# A nanobody against an alphaproteobacterial DNA primase

A lone tryptophan, the only one in the target sequence, sits on a helix within the site studied here. The target is a DNA primase from Alphaproteobacteria, possibly a single domain of it, and the binder is a nanobody. All structures and outcomes below are model predictions, and none has been tested by experiment.

Target sequence: MRLMLIAALSTLPLSATAQNPICAPTGEIVARAVEARKDGQEAPQAIKVISADMTGEMAPYEPAVQPLVDWVYTLDEGQLAEDVAGSYVTQCEAQ

Starting nanobody: DVQLQASGGGSVQAGGSLRLSCVASQNVSNFFFLGWYRQVPGSQRERVALIDPFGIEYAGSVEGRFTISRDNAKNSIYLQMNNLKPEDSAVYYCRATGSDPYWGQGTQVTVSS

Predicted starting complex, target first:
Amino acid sequence: MRLMLIAALSTLPLSATAQNPICAPTGEIVARAVEARKDGQEAPQAIKVISADMTGEMAPYEPAVQPLVDWVYTLDEGQLAEDVAGSYVTQCEAQ
Amino acid sequence: DVQLQASGGGSVQAGGSLRLSCVASQNVSNFFFLGWYRQVPGSQRERVALIDPFGIEYAGSVEGRFTISRDNAKNSIYLQMNNLKPEDSAVYYCRATGSDPYWGQGTQVTVSS
């Protein structure tokens, strides 16, 4: 009884909830792009700064920096006041 | 408010080709996911091809036969479908995702053996 219950639980609805590993790291890029824009940085500067941090485990995500920053810089002020990174991650995981 | 207009479907014989087009009412550079999906009656809508920030992904069943592309100047995305098979018959939908997801109305592809 003890071993069967543990084994059944370990086969796991829990694993099913984390299905798209690109979404959290690219969501962090979006969050940084929003911060840069709110701070008044121009898009080329934000791309340069954020791309410089795409090292180590983040290095595979560097190609996403420019398109995500460009997208964030198309948003209006009302959209920037919302949870932009959260909405991005939701849409990313729905892909 | 974004509108997507899909076109280019039709009937072809197996082995044939079709090119689907999807025209957006806004600049397609405003979207970070661009894709084509298909649906057969009684089944879930299946992703066929996707342009994302990392590049392009295809469903395994269409890889090597289908090519997604974009033309920002024409606000369009395309799906070139070569070597079509009867199992490719479906309604094909384009999708563009920015702050919200948007879907085209669908275009029917029918492949006869």

Residues are numbered sequentially along each chain, not by an antibody scheme. The tryptophan is the target's Trp71. In the starting design, the binder's CDR1 loop sets Phe32 against target Leu68, Trp71 and Tyr88, and Phe33 against target Tyr88, Cys92 and Gln95. In CDR2, Pro53 and Phe54 cover a mostly nonpolar stretch around target Ala64. Thr97 and Pro101 of CDR3 lie on target Gln91, while binder Tyr37 and Arg95 hydrogen-bond to Gln95, the target's last residue.

Every replacement is in the binder, and each variant is built on the best design so far and compared with it.

## The target's C-terminal helix and the CDR2 contact

Once Phe33Asp and Thr97Ser are introduced, the predicted interaction with the target weakens. The variant has no reliable pose, so only the old contacts can be read: Phe33 on target Tyr88, Cys92 and Gln95, and Thr97 on target Gln91. Trading a ring for a short carboxylate plausibly costs nonpolar packing, though threonine's lost methyl group may also matter. The starting design stays.

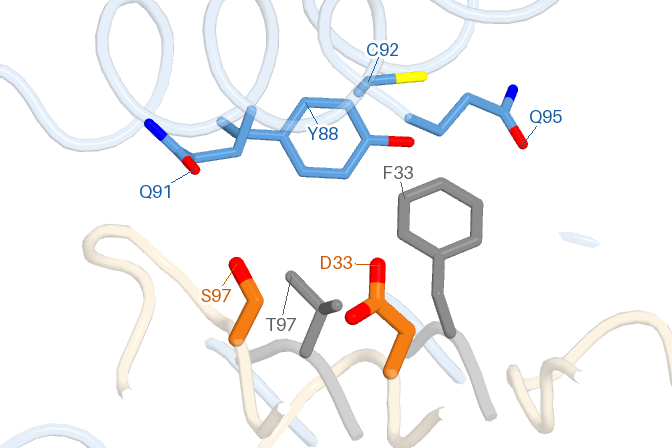
Phe33Asp and Thr97Ser near target Tyr88, Gln91, Cys92 and Gln95, with old side chains gray, new ones orange and target residues blue. Here and below, any dashes link polar atoms that lie close in one sampled model; some don't hold up in repeat predictions, and the text doesn't count them.

Once Leu50Asp and Pro53Asp are made in CDR2, the modelled interaction is undermined. Leu50 only grazes target Gln95, but Pro53 rests on target Ala64 and Leu68, which cannot compensate a buried charge. That mismatch is a possible cause, although the variant cannot be placed with confidence and the two replacements cannot be separated. Both are dropped.

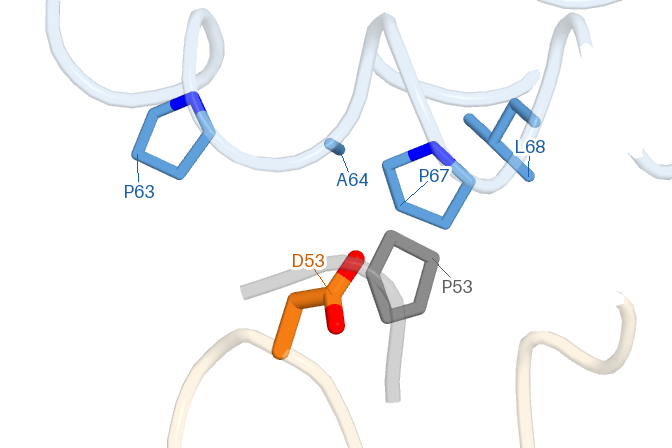
Pro53Asp beside target Pro63, Ala64, Pro67 and Leu68.

With Ser99Arg in CDR3, the binder is predicted to bind about as tightly as before. Serine lightly brushes target Trp71, Leu75, Gln79 and Gln91. Arginine makes a backbone hydrogen bond to Gln91, but its long, charged side chain finds no steady packing, which may be why nothing is gained. Ser99 stays.

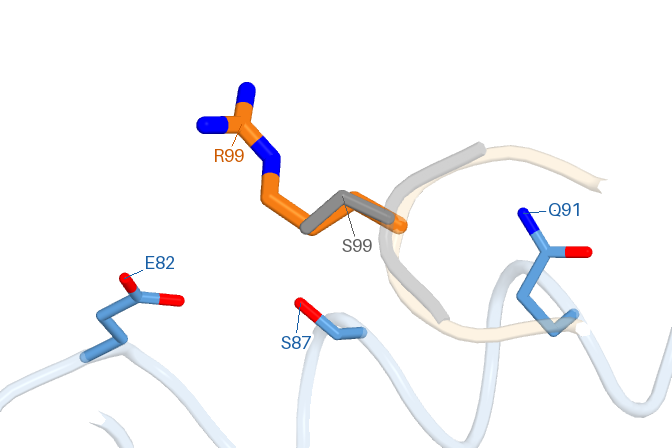
Ser99Arg near target Glu82, Ser87 and Gln91, with the old binder laid onto the new pose.

Once Arg95Lys and Gly98Asp are introduced in CDR3, the computed interaction persists almost unaltered. Lysine gives up arginine's hydrogen bond to target Gln95, while aspartate lies against target Trp71, which glycine hardly reaches. A loss and a gain may cancel, or both may be minor. Neither replacement is kept.

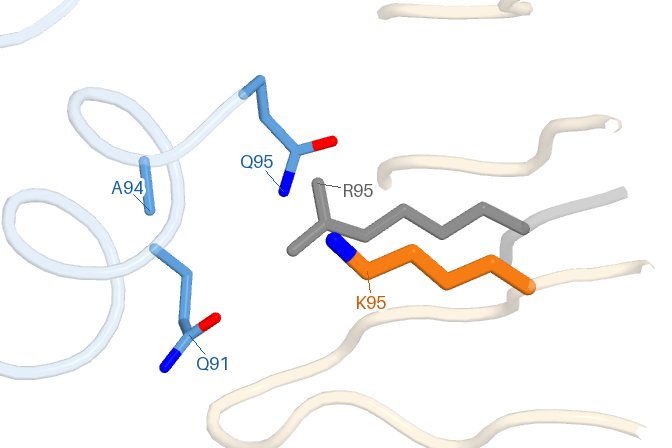
Arg95Lys beside target Gln91, Ala94 and Gln95.

Once Phe54Glu is made, the predicted interaction is largely preserved. The CDR2 phenylalanine covers target Ile22, Thr26, Tyr61 and Ala64; glutamate retains Ile22 and Tyr61, and binder Ser99 gains a backbone hydrogen bond to target Gln91. The aromatic ring therefore seems dispensable, perhaps because glutamate's methylene groups supply some of the packing. Phe54 remains for now.

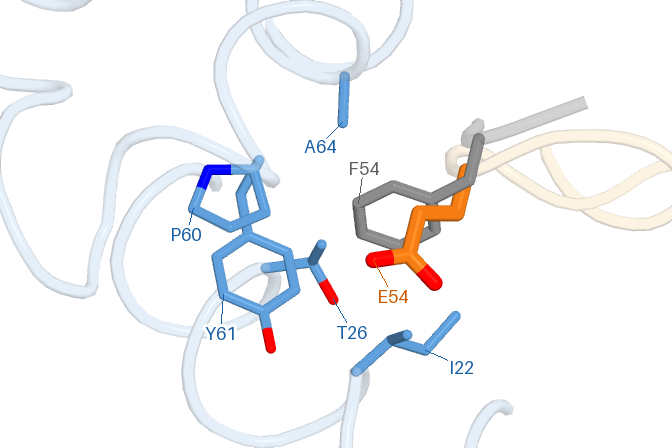
Phe54Glu among target Ile22, Thr26, Pro60, Tyr61 and Ala64.

## CDR3 and CDR1 around the target's Trp71

With Ser99Leu and Asp100Gly, the binder is predicted to bind more tightly. Where serine makes only glancing contact, leucine settles against target Trp71, Leu75, Gln79 and Val84, a largely hydrophobic patch suited to a branched aliphatic side chain. Asp100 has no lasting contact, and its glycine successor just skims target Gln91. Leucine offers the more visible explanation, but removing a charge and freeing the loop may contribute. The pair is carried forward as the best design so far.

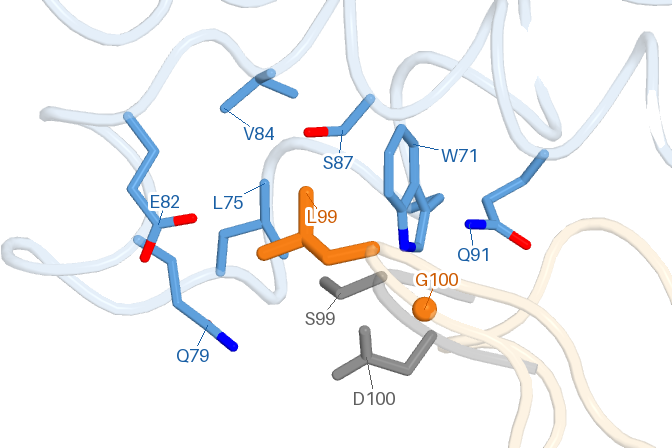
Ser99Leu and Asp100Gly with target Trp71, Leu75, Gln79, Val84 and Gln91.

Once Ser29Ala is introduced in CDR1, the modelled interaction stays about the same. Serine grazes target Trp71, and alanine grazes both Trp71 and Thr74. The hydroxyl appears to do little at this edge of the interface, and the replacement is not adopted.

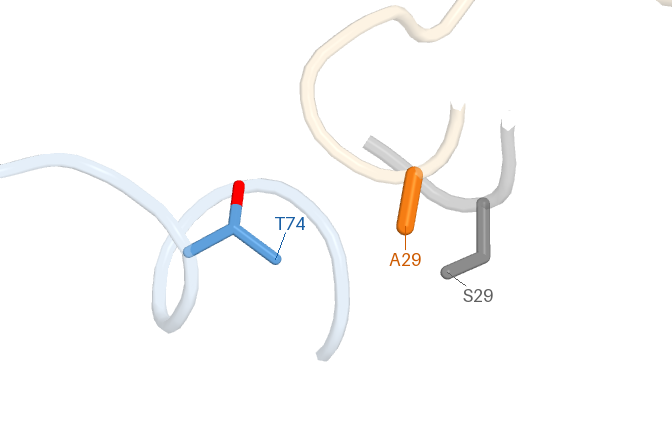
Ser29Ala near target Thr74.

Once Phe31Ile and Pro101Lys are made, the predicted interaction is severely undermined. No dependable pose emerges. In the best design so far, Phe31 has only slight contact with target Trp71, and Pro101 with target Gln91, so the contacts do not explain a loss this large. Either residue might help shape its own loop, and both are retained.

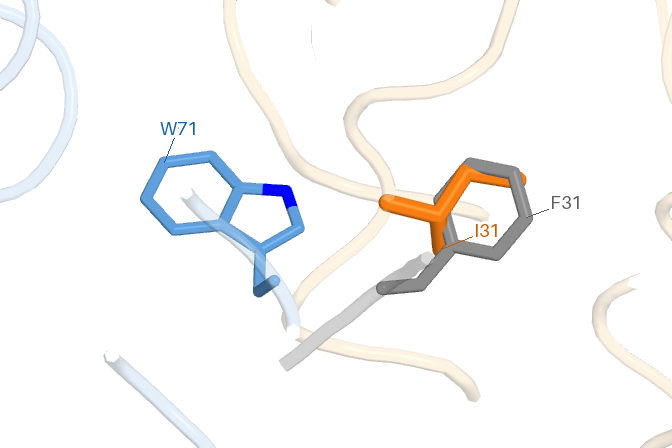
Phe31Ile near target Trp71.

With Phe33Val and Gly98Lys, the binder is expected to bind more loosely. Phe33 lies on target Cys92 and Gln95, and Gly98 sits just within reach of target Trp71 and Gln91. Valine may be too short to stand in for the ring, or lysine too long for its place; without a trustworthy pose, the cause stays open. The pair is discarded.

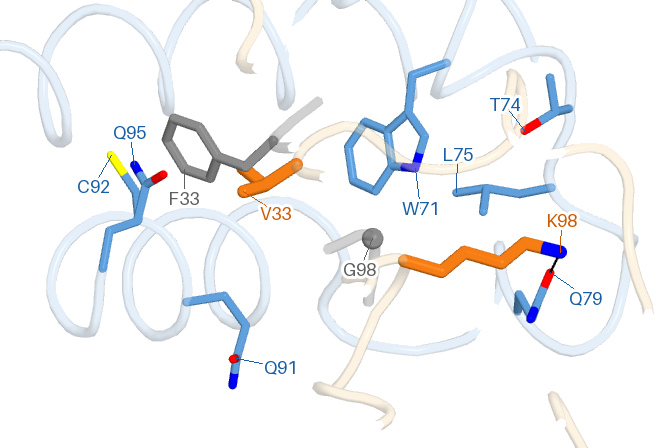
Gly98Lys and Phe33Val with target Trp71, Gln91, Cys92 and Gln95.

Once Phe32Pro is introduced, the predicted interaction strengthens greatly. Phenylalanine here touches target Trp71, Tyr88 and Gln91, and the smaller proline keeps the two aromatic partners. Its neighbours adjust: binder Phe33 regains target Tyr88, and binder Asn30 packs against Trp71 in place of a backbone hydrogen bond. Binder Arg95 loses its hydrogen bond to target Gln95. Proline stacks well on aromatic faces and restricts the backbone, so it may seat CDR1 more snugly. This becomes the best design so far.

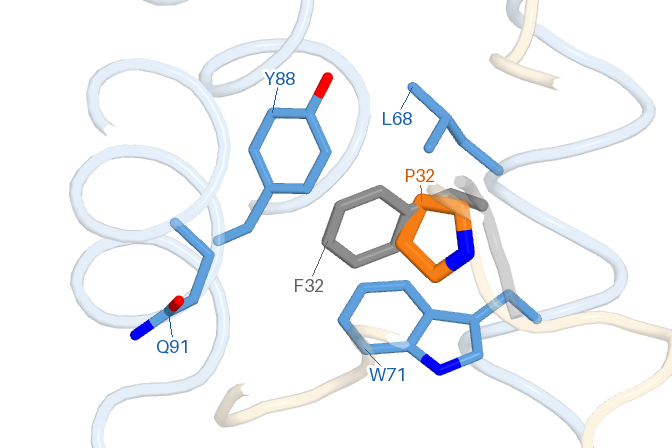
Phe32Pro among target Leu68, Trp71, Tyr88 and Gln91.

Once Pro32Ala is made, the computed interaction is sharply weakened. Alanine still touches target Trp71 and Tyr88, and binder Asn30 returns from packing on Trp71 to a backbone hydrogen bond. Such similar contacts hardly account for the drop. Smallness alone is evidently not enough, which suggests that proline's ring or its rigidity is what counts. Pro32 stays.

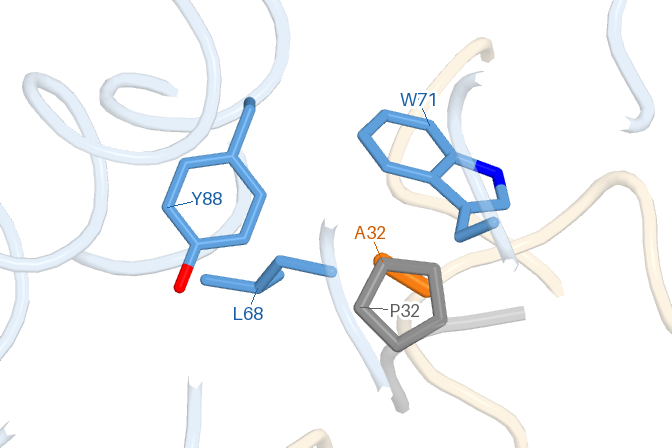
Pro32Ala among target Leu68, Trp71 and Tyr88.

With Gly98Asn, the binder is predicted to bind much like the best design so far. Asparagine rests on target Trp71, which glycine only skims, while binder Asn30 exchanges its packing on that residue for a backbone hydrogen bond. The added contact brings no clear benefit, and Gly98 remains for now.

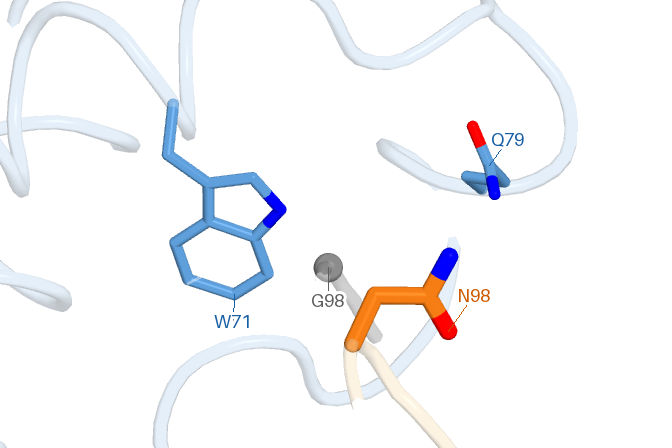
Gly98Asn near target Trp71 and Gln79.

## From the target's Ile22 across to Trp71

Once Pro53Val is introduced, the modelled interaction is essentially unchanged. Valine keeps proline's contacts with target Ala64 and Leu68 and also reaches Pro67. This surface seems to accept either compact nonpolar side chain, with no special need for proline's ring. Pro53 is retained.

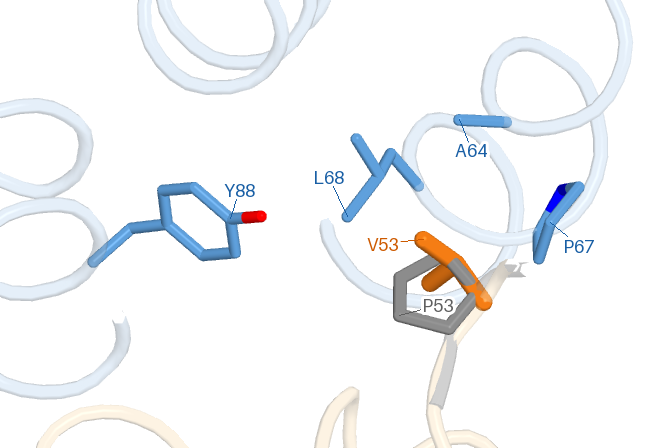
Pro53Val against target Ala64, Pro67, Leu68 and Tyr88.

Once Asn30Arg and Asp52Phe are made, the predicted interaction is weakened. Arginine keeps asparagine's contact with target Thr74 but loses Trp71. Phenylalanine reaches target Ile22, whereas aspartate has no steady partner, and binder Leu50 now lies on target Gln95. The new packing may fail to offset the lost tryptophan contact, or the bulky ring may itself disturb CDR2. Neither replacement is kept.

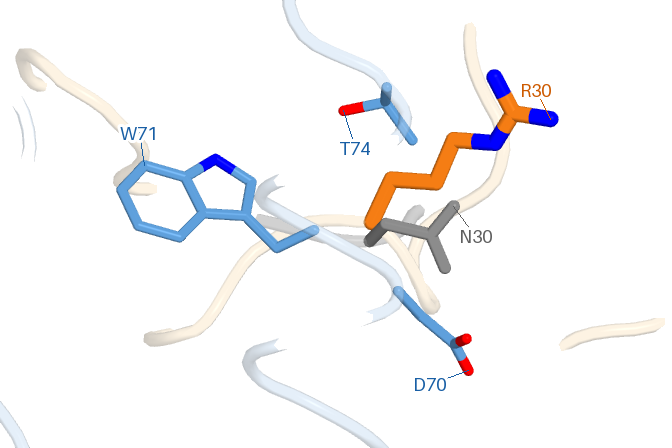
Asn30Arg near target Asp70, Trp71 and Thr74.

With Phe54Leu and Gly98Asn, the binder is predicted to bind more tightly. Leucine keeps target Ile22, Tyr61 and Ala64 and trades Thr26 for Pro63, while Asn98 again lies on target Trp71. Binder Asp52 now meets target Ile22, binder Pro32 reaches target Leu68, and binder Asn30 switches from packing on Trp71 to a backbone hydrogen bond. Since Gly98Asn alone changes little on the same design, the gain probably comes from leucine, whose branched shape may fit this patch better than a flat ring. Both replacements enter the best design so far.

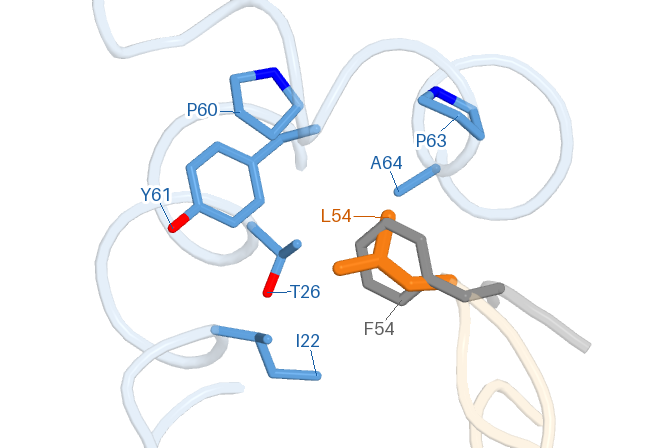
Phe54Leu among target Ile22, Thr26, Pro60, Tyr61, Pro63 and Ala64.

Once Phe33Arg and Leu99Tyr are introduced, the predicted interaction weakens drastically. The new pose is too uncertain to interpret. Beforehand, Phe33 covers target Tyr88, Cys92 and Gln95, and Leu99 fits against target Trp71, Gln79 and Val84, with a backbone hydrogen bond to Gln91. A charge at the first site or a larger ring at the second could be responsible. Both are discarded.

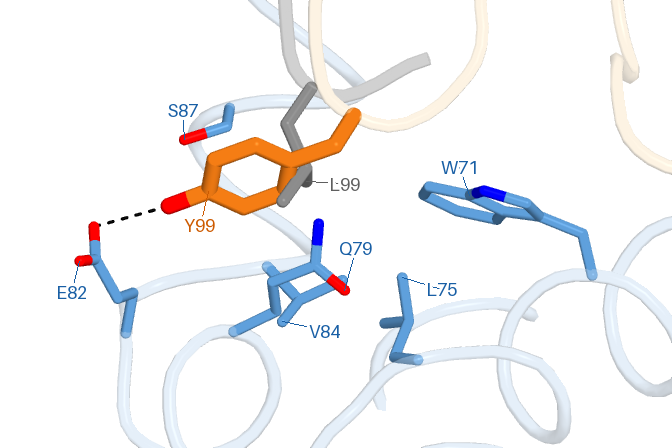
Leu99Tyr with target Trp71, Leu75, Gln79, Glu82, Val84 and Ser87.

Once Asn98Ser is made, the computed interaction is roughly preserved. Serine hydrogen-bonds to target Trp71 where asparagine packs against it, and binder Pro32 slips off target Leu68. Small residues at position 98 appear broadly interchangeable, so Asn98 stays.

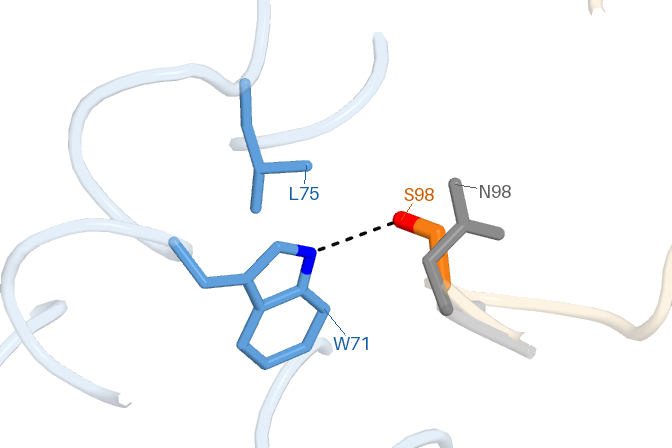
Asn98Ser beside target Trp71 and Leu75.

With Asn30Glu, the binder is expected to bind about as well as before. Both residues lie on target Thr74 and make a backbone hydrogen bond to target Trp71. With those contacts intact, the extra length and negative charge seem to matter little. Asn30 is retained.

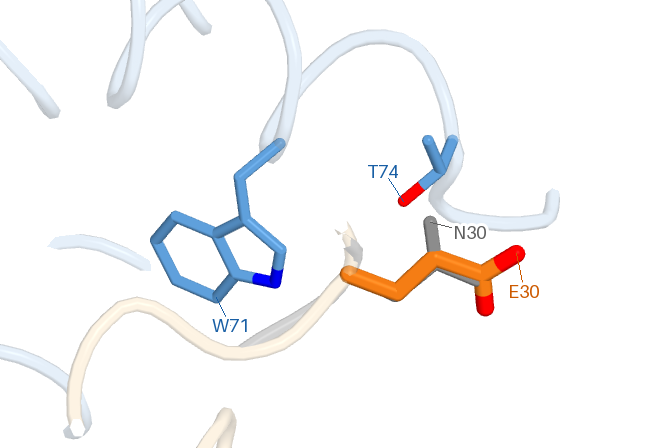
Asn30Glu beside target Trp71 and Thr74.

Once Pro32Tyr and Leu54Val are introduced, the predicted interaction weakens markedly. Tyrosine keeps proline's contacts with target Leu68, Trp71 and Tyr88 and adds Gln91, while the shorter valine holds target Ile22 and Tyr61 but loses Pro63 and Ala64. Binder Arg95 takes over from Thr97 in hydrogen-bonding to target Gln95, and binder Leu99 leaves target Val84. Losing proline fits the earlier results at position 32, but valine may share the blame. The pair is dropped.

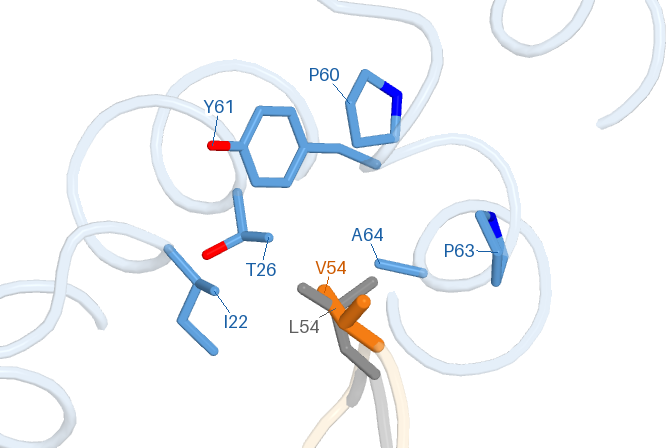
Leu54Val among target Ile22, Thr26, Pro60, Tyr61, Pro63 and Ala64.

## The interface as a whole

The best design overall carries Phe32Pro, Phe54Leu, Gly98Asn, Ser99Leu and Asp100Gly. It is predicted to bind far more strongly than the starting nanobody, and its interface is modelled with confidence.

Final nanobody: DVQLQASGGGSVQAGGSLRLSCVASQNVSNFPFLGWYRQVPGSQRERVALIDPLGIEYAGSVEGRFTISRDNAKNSIYLQMNNLKPEDSAVYYCRATNLGPYWGQGTQVTVSS

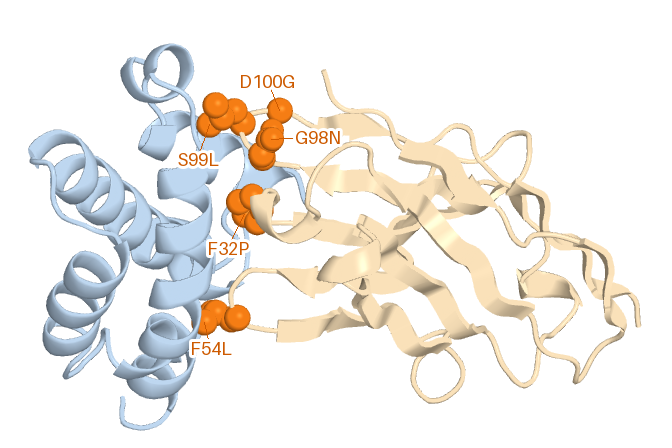
The final complex, with the target pale blue, the binder pale orange and the side chains that differ from the start shown as orange spheres.

The predictions favor close nonpolar packing around the target's Trp71 and Tyr88. The clearest preference is for proline at binder position 32, against those rings and target Leu68. They also favor leucine at 99, paired with glycine at 100, for the patch formed by target Trp71, Gln79 and Val84. In CDR2, they favor leucine at 54 against target Ile22, Tyr61, Pro63 and Ala64, with a compact nonpolar residue, proline or valine, at 53.

Phenylalanine is the safest choice at binder position 33, over target Tyr88, Cys92 and Gln95. Every variant that replaces it fares worse, though each also carries a second change. Polar contacts complete the interface: binder Arg47 and Thr97 hydrogen-bond to target Gln95, and backbone hydrogen bonds link binder Asn30 to target Trp71 and binder Leu99 to target Gln91. There is more freedom at binder positions 29, 30 and 98, which accept serine or alanine, asparagine or glutamate, and several small residues, respectively.

The predictions argue against alanine or an aromatic ring at binder position 32. On the weaker evidence of paired replacements, they also discourage charge at 33 or 53, tyrosine at 99, valine at 54, and changing Phe31 and Pro101 together. Shape appears to matter more than the number of residues touched, since an added contact often brings no predicted gain.